# Fitting a minibinder to the chromophore lyase CpcT/CpeT

A loop tryptophan, flanked by threonine and glycine, is the landmark of this site on the chromophore lyase CpcT/CpeT from Cyanobacteriota. The binder is a 69-residue miniprotein. All structures and outcomes here are computed rather than measured, so any effect on binding, however believable, remains a prediction.

Target sequence: MSEALLNQLATQMAGEFDNRQQSLADPTWFLHLRLWQRPLPSALLGEGYSFFIEQISVASGKPPYRQRILHLTSRDSHLWGQYYALPDPIAYSGAATQPDRLTSLTREDLIALPTCGVAIEYRPASQTFSARLPGDSLCSFTANGITAYVRLKFDLGPESPVPNSPLVLYLEDRGVDPDTGKPTWGPLMGPFQLVKQSAFALPG

Starting binder: NDLLDELRELAREAAKAFKASEDGRSVTFEFRGQRVLARRPEFAPDADEHVLVEYGDRPLWVAFAAFLD

Here is the predicted structure of the unmutated complex.
């Protein structure tokens, strides 16, 4: 039931994702990204599955950025995703491909982001998990004295209903001006379409 | 379609104007009789690889690939 769906979600989330095909087809709107969702030890945040997430711009040659923690749980027969920040995320740059560097993380290192939780629904017809902020809420967090407001969502599922279709993470994070509702950054011509390239084993 | 072609043309003009700017943060330019603002957002995960273009009420997020050519 929800425990089996939580395991399925975590299994599908765990891996390396890349939008090369999309970026080649439409380079004006879609930077070529590679993104890792690296499973963390079970003990870090208790029940559920935790991930260290970071990404690169493939063309830039710059180190991975946007380090964040996602904790997936089941509550009241619903799936939930809770984001956490790191106090010094740059210190962990590249750790998604060097997972031994993540074994030193402790719960005390993680900064809770209480407005940055997503409700996750499974759609059996398309075999897709859909993650959305509750209602019209925004995820907010403060870094370097600046408070950012983000509308975040993702979908994870097969590209099409045909057998052996690739698994795709549709990612759409947008910065928003909370006073005007206008976008301040992020994809506006549709989501990034990150095709799963390889899987990481879940812990345990 | 004509709207997508127009927006791609705008993105190229924004990239050209931004490359010519001394500021590296923002520039205004003319496009089809309108004043257009292109700027780097103050906080964004990919701020150095994208430019936000404000075209009337239509914001655009232009990837840096348009700036490399």
């Amino acid at each position: 039931m929800s425990e089996a769906l939580l395991n399925q979600l975590a299994t599908q989330m765990a891996g390396e994702f890349d939008n090369r095909q999309q970026s080649l087809a439409d380079p004006t709107w879609f930077l070529h990204l590679r993104l890792w969702q690296r499973p963390l030890p079970s003990a870090l945040l208790g029940e559920g599955y935790s991930f260290f997430i970071e990404q690169i711009s493939v063309a830039s040659g710059k180190p991975p950025y946007r380090q964040r923690i996602l904790h997936l749980t089941s509550r009241d027969s619903h799936l939930w995703g809770q984001y956490y920040a790191l106090p010094d995320p740059i210190a962990y740059s590249g750790a998604a491909t060097q997972p031994d560097r993540l074994t030193s993380l402790t719960r005390e290192d993680l900064i809770a982001l209480p407005t940055c939780g997503v409700a996750i629904e499974y759609r059996p017809a398309s075999q897709t998990f859909s993650a959305r902020l509750p209602g019209d809420s925004l995820c907010s967090f403060t870094a370097n004295g600046i408070t950012a407001y983000v509308r975040l969502k993702f979908d994870l599922g097969p590209e099409s209903p045909v057998p052996n279709s690739p698994l795709v993470l549709y990612l759409e994070d947008r910065g928003v001006d909370p006073d005007t509702g206008k976008p301040t950054w992020g994809p506006l011509m549709g989501p990034f379409q990150l095709v799963k390239q390889s899987a990481f084993a879940l812990p345990g | 379609n004509d709207l997508l072609d127009e927006l791609r043309e705008l993105a190229r003009e924004a990239a050209k104007a931004f490359k010519a700017s001394e500021d590296g943060r923002s520039v205004t330019f003319e496009f089809r009789g309108q004043r257009v603002l292109a700027r780097r957002p103050e906080f964004a995960p990919d701020a150095d690889e994208h430019v936000l273009v404000e075209y009337g009420d239509r914001p655009l997020w232009v990837a840096f690939a348009a700036f490399l050519d």

That tryptophan is the target's W185, and the starting binder also meets target W29, L31 and Y65. Each candidate makes its replacements in the running best, initially the starting design, and is compared with it.

## W61->Q

Binder W61, in strand 4, lies against target W185, G186 and L188. How does a smaller, polar glutamine fare there?

Result: The candidate ranks far worse, with no reliable placement on the target. In this design, the large ring probably supplies necessary nonpolar contact.

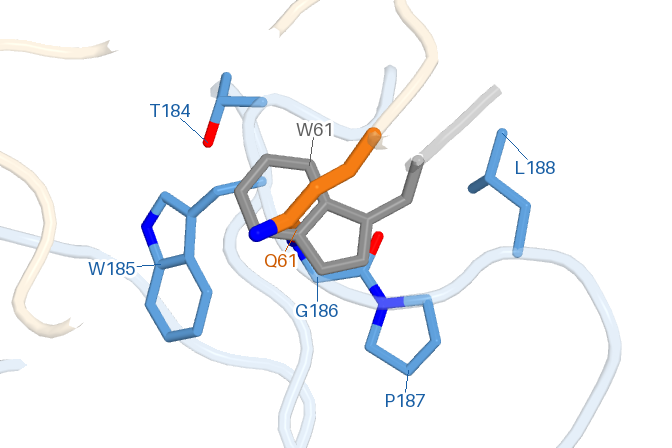
W61->Q near target W185, G186 and L188, with the old side chain gray, the new one orange and target residues blue. Only one of the repeated predictions is pictured each time, with dashes for its possible hydrogen bonds; some don't hold up in repeat predictions, and the text doesn't count them.

## L60->V

Binder L60, also in strand 4, touches target W29. What happens with valine, one carbon shorter?

Result: The ranking is far worse and the binding mode uncertain. Valine suits strands, but may lack the reach to meet the tryptophan.

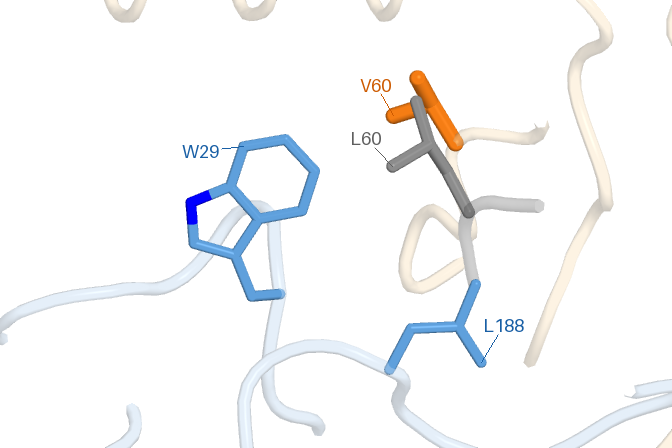
L60->V beside target W29 and L188.

## L7->W

From helix 1, binder L7 also meets target W29. What does a tryptophan do here?

Result: This candidate ranks worse and finds no dependable fit. A rigid double ring may be awkward in the space leucine occupies.

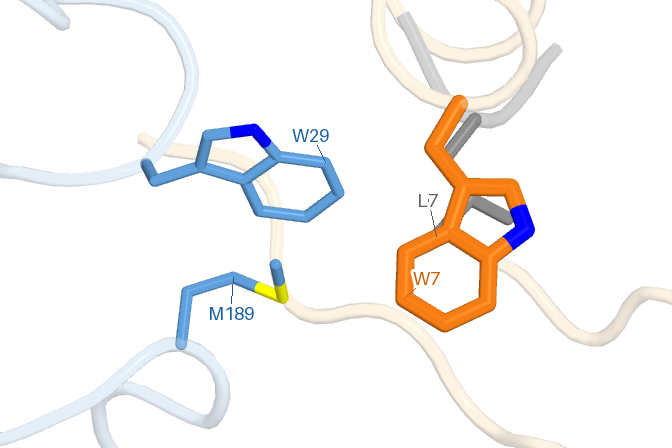
L7->W beside target W29 and M189.

## A11->L

One helical turn along, binder A11 only grazes target T28 and W29. How does leucine compare?

Result: It ranks worse, and the complex is poorly defined. The extra bulk could crowd the target loop.

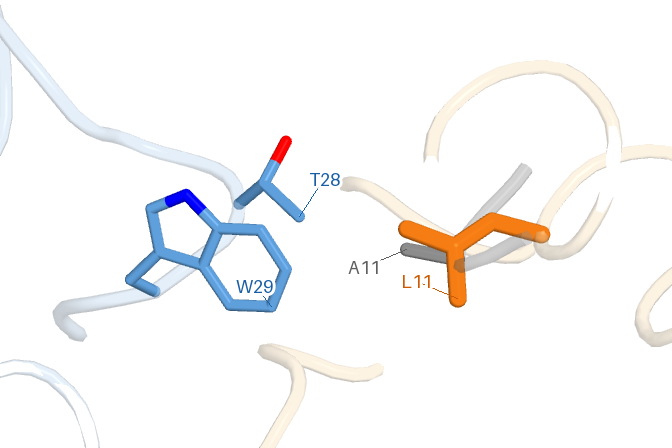
A11->L beside target T28 and W29.

## A44->I

Binder loop residue A44 rests on target W185. What follows from a larger, branched isoleucine?

Result: A far worse ranking follows, without a trustworthy arrangement. Branching so near the backbone may distort the loop or keep it off the tryptophan.

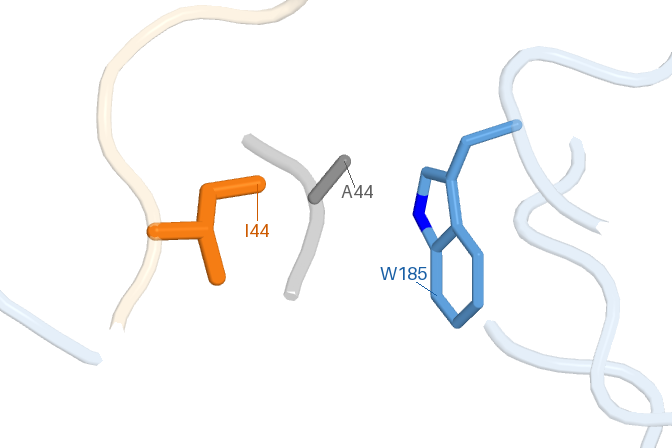
A44->I laid onto the earlier design's pose, beside target W185.

## E49->D + L52->I

Binder loop residue E49 touches target L31 and hydrogen-bonds to S57, while binder L52, in strand 3, contacts target T184. How do these conservative replacements fare together?

Result: The pair ranks worse, leaving the binder's position unclear. Shorter reach at 49 or altered branching at 52 could be responsible; the two cannot be separated.

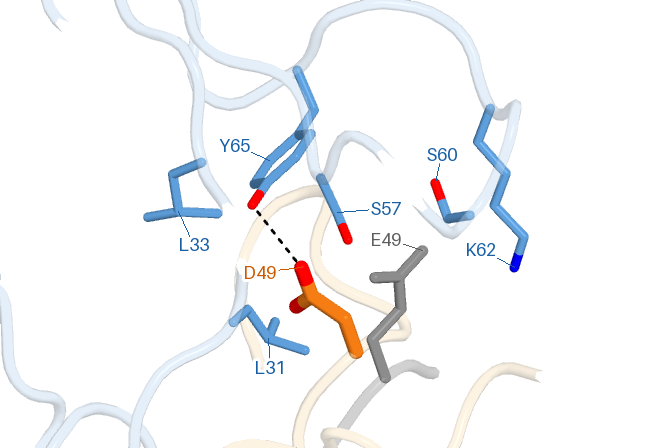
E49->D amid target L31, S57, K62 and Y65.

## P59->Y

Binder P59, in strand 4, sits against target P183 and L188. What is the effect of tyrosine?

Result: The candidate ranks better and becomes the running best. Y59 contacts target K182 and P183, and binder A11 now meets target W29. An aromatic face plausibly suits the proline ring and lysine's hydrocarbon stem, and removing proline may also help the strand.

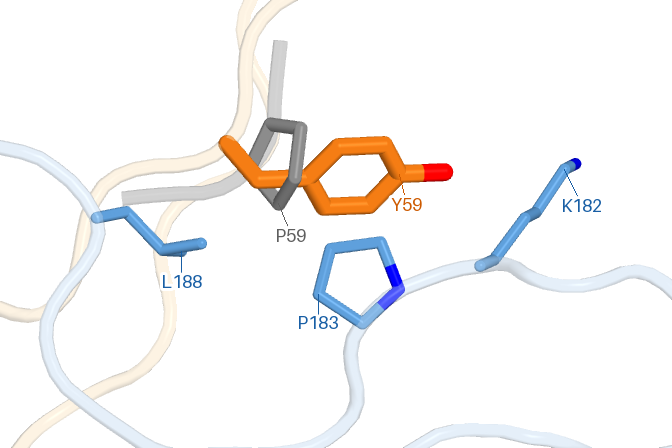
P59->Y beside target K182, P183 and L188.

## L52->A

Binder L52 leans on target T184. What happens when it is trimmed to alanine?

Result: The trimmed design ranks worse. A52 hardly reaches T184, and binder W61 loses target L188. Gains elsewhere, including a hydrogen bond from binder R39 to the T184 backbone, apparently cannot offset the missing nonpolar bulk.

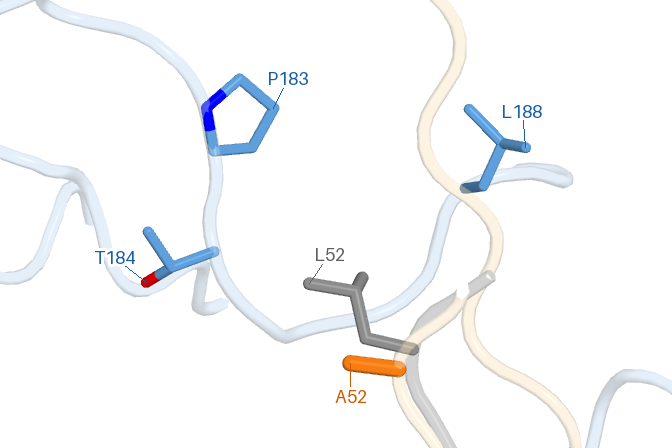
L52->A beside target P183, T184 and L188.

## D46->K

Binder loop residue D46 touches target L31 and Y65, hydrogen-bonding to the latter. How does reversing its charge play out?

Result: Lysine ranks far worse, and no convincing complex emerges. It cannot accept a hydrogen bond as aspartate does, and may be repelled by nearby target K62 and R66.

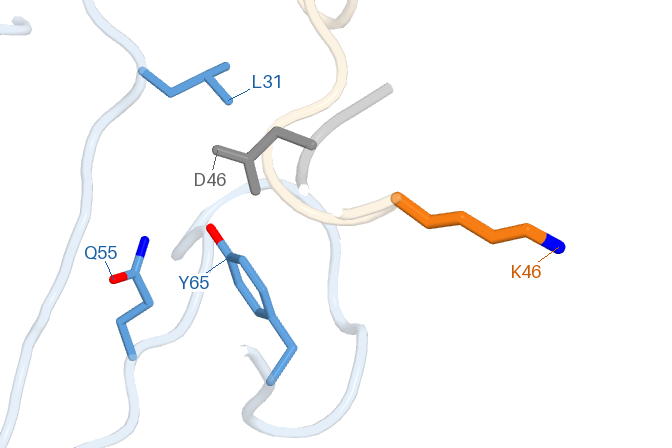
D46->K near target L31, Q55 and Y65.

## E49->K

Binder E49 contacts target L31 and hydrogen-bonds to S57. What does lysine do at this position?

Result: The design ranks far worse. K49 touches target L31, S57 and S60, but the hydrogen bond is gone. Positive charge near target K62 is a likely further cost.

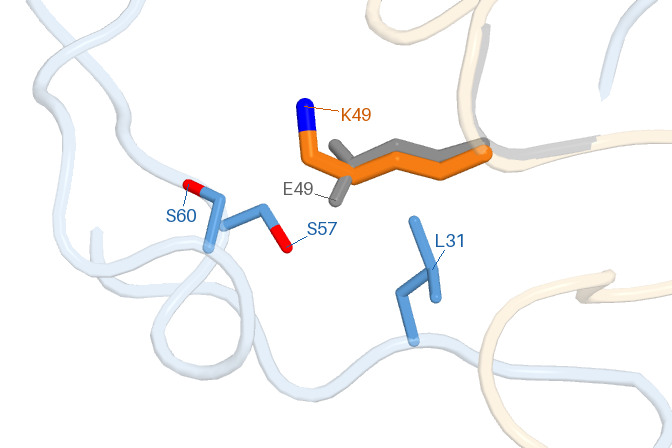
E49->K beside target L31, S57 and S60.

## R39->K + L52->F

Binder R39, in strand 2, has no lasting target contact, and binder L52 touches target T184. How do lysine and phenylalanine fare together?

Result: The pair ranks far better, and both replacements enter the running best. F52 spans target P183, T184 and W185, while binder W61 loses target L188. K39 makes no regular contact either. The ring's broader coverage is an appealing explanation, but neither replacement is tested alone.

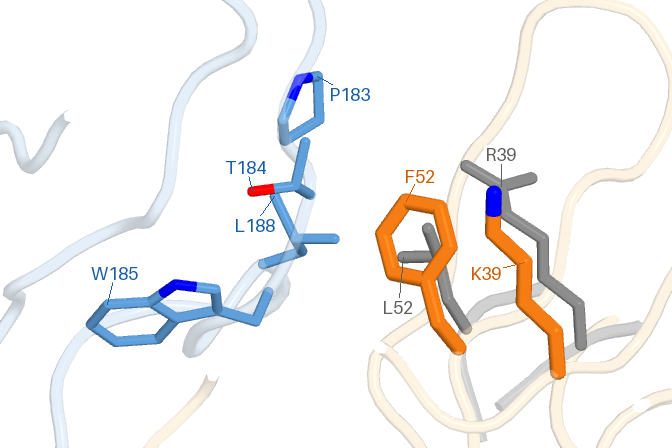
L52->F + R39->K, with target P183, T184, W185 and L188.

## W61->Q

In the current running best, binder W61 touches target W185 and G186. How does glutamine fare in this setting?

Result: Now it ranks better and is carried forward. Q61 contacts target G186 and hydrogen-bonds to its backbone. Binder F43 trades target F141 for I146 and loses its backbone hydrogen bond to W185, while binder P41 and P45 gain contact with target W185 and Y65, respectively.

The same replacement ranks far worse in the starting design. Perhaps F52 and Y59 now supply enough nonpolar contact to free position 61 for a polar role.

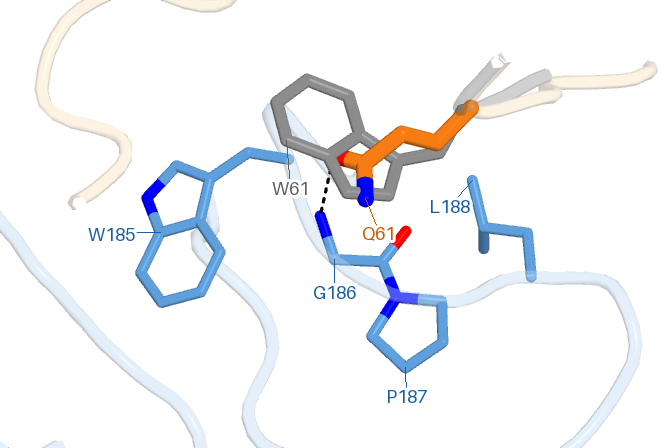
W61->Q beside target W185, G186, P187 and L188.

## D46->H

Binder D46 touches target Y65 and hydrogen-bonds to it. What happens with histidine, which can also form hydrogen bonds?

Result: The ranking is far worse, with the docking unresolved. Aspartate's charge or compact shape may matter here.

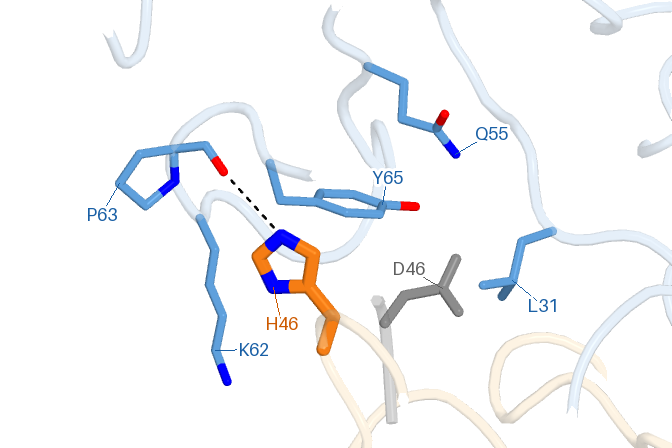
D46->H near target L31, Q55, K62 and Y65.

## D46->H + A65->P

Binder D46 hydrogen-bonds to target Y65, and binder loop residue A65 just brushes target L31. How does histidine fare alongside a proline?

Result: This combination also ranks far worse. H46 touches target L31, L33 and Y65 and hydrogen-bonds to Q55 and Y65, while binder P65 meets L31. However, binder E49 loses its contact with target S57 and its salt bridge to K62. The new contacts seem a poor exchange for the acidic loop's earlier arrangement.

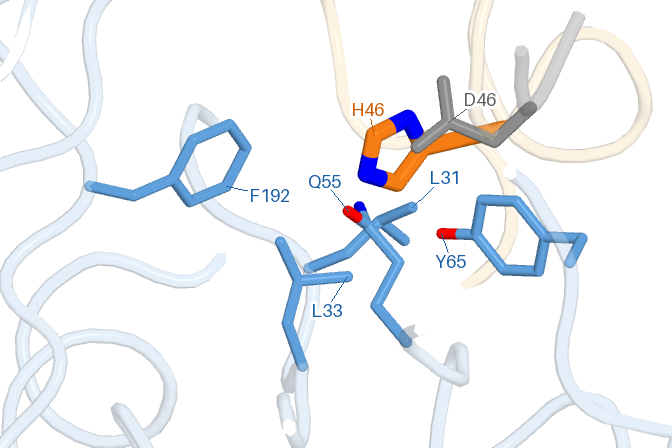
D46->H among target L31, L33, Q55 and Y65.

## L7->F

Binder L7 rests against target W29. How does phenylalanine compare?

Result: It ranks worse. F7 keeps W29 and adds target M189, and binder D46 gains target L31, but binder E49 loses S57 and its salt bridge to K62. As with tryptophan, a ring here may disturb how the binder sits.

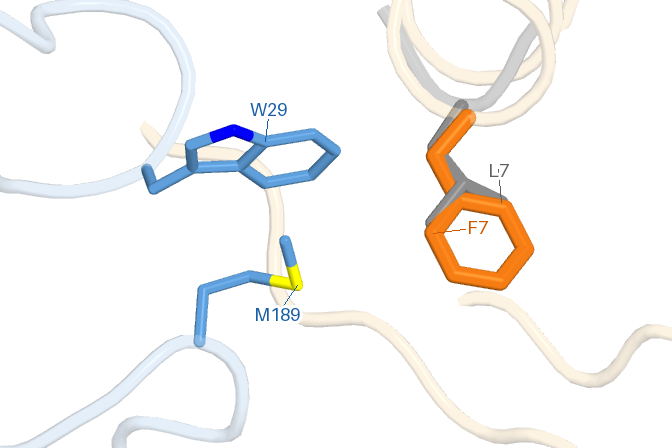
L7->F beside target W29 and M189.

## A47->G

Binder loop residue A47 has no persistent target contact. What does removing its methyl group do?

Result: Glycine ranks far worse, with no credible binding mode. Contacts do not explain this; added flexibility might unsettle the neighboring acidic residues.

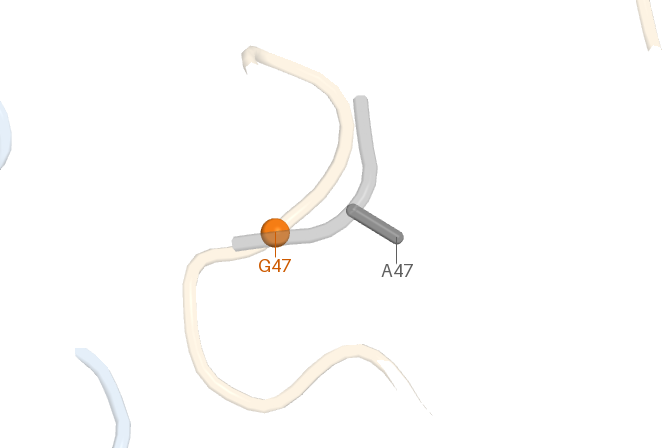
A47->G laid onto the earlier design's pose, with no target residue close enough to draw.

## The final design

The best design carries R39->K + L52->F + P59->Y + W61->Q. It ranks far better than the start, and its interface is predicted with confidence.

Final binder: NDLLDELRELAREAAKAFKASEDGRSVTFEFRGQRVLAKRPEFAPDADEHVFVEYGDRYLQVAFAAFLD

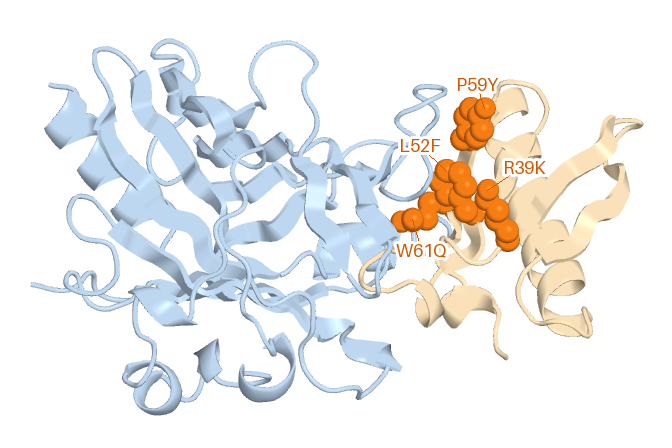
The final complex, with the target pale blue, the binder pale orange and side chains that differ from the start as orange spheres.

## What this target wants

Along the target loop from K182 to L188, the predictions favor aromatic side chains at binder positions 52 and 59, though F52 is tested only together with K39. In that setting, glutamine at 61 is preferred and bonds to the target's G186 backbone. Binder P41, A44 and P45 surround target W185, with alanine favored over isoleucine at 44.

Around target W29, the predictions favor leucines at binder positions 7 and 60 and a small alanine at 11. Nearby, binder R8 forms a salt bridge with target D26, and binder A63 shares a backbone hydrogen bond with target T28, though neither position is varied.

Facing target K62 and Y65, they favor an acidic binder loop: D46 bonds to the tyrosine, while D48 and E49 pair with the lysine.

The replacements to avoid, on these predictions, are lysine at binder 46 or 49, histidine at 46, glycine at 47, aromatic rings at 7, added bulk at 11 or 44, and shorter side chains at 52 or 60.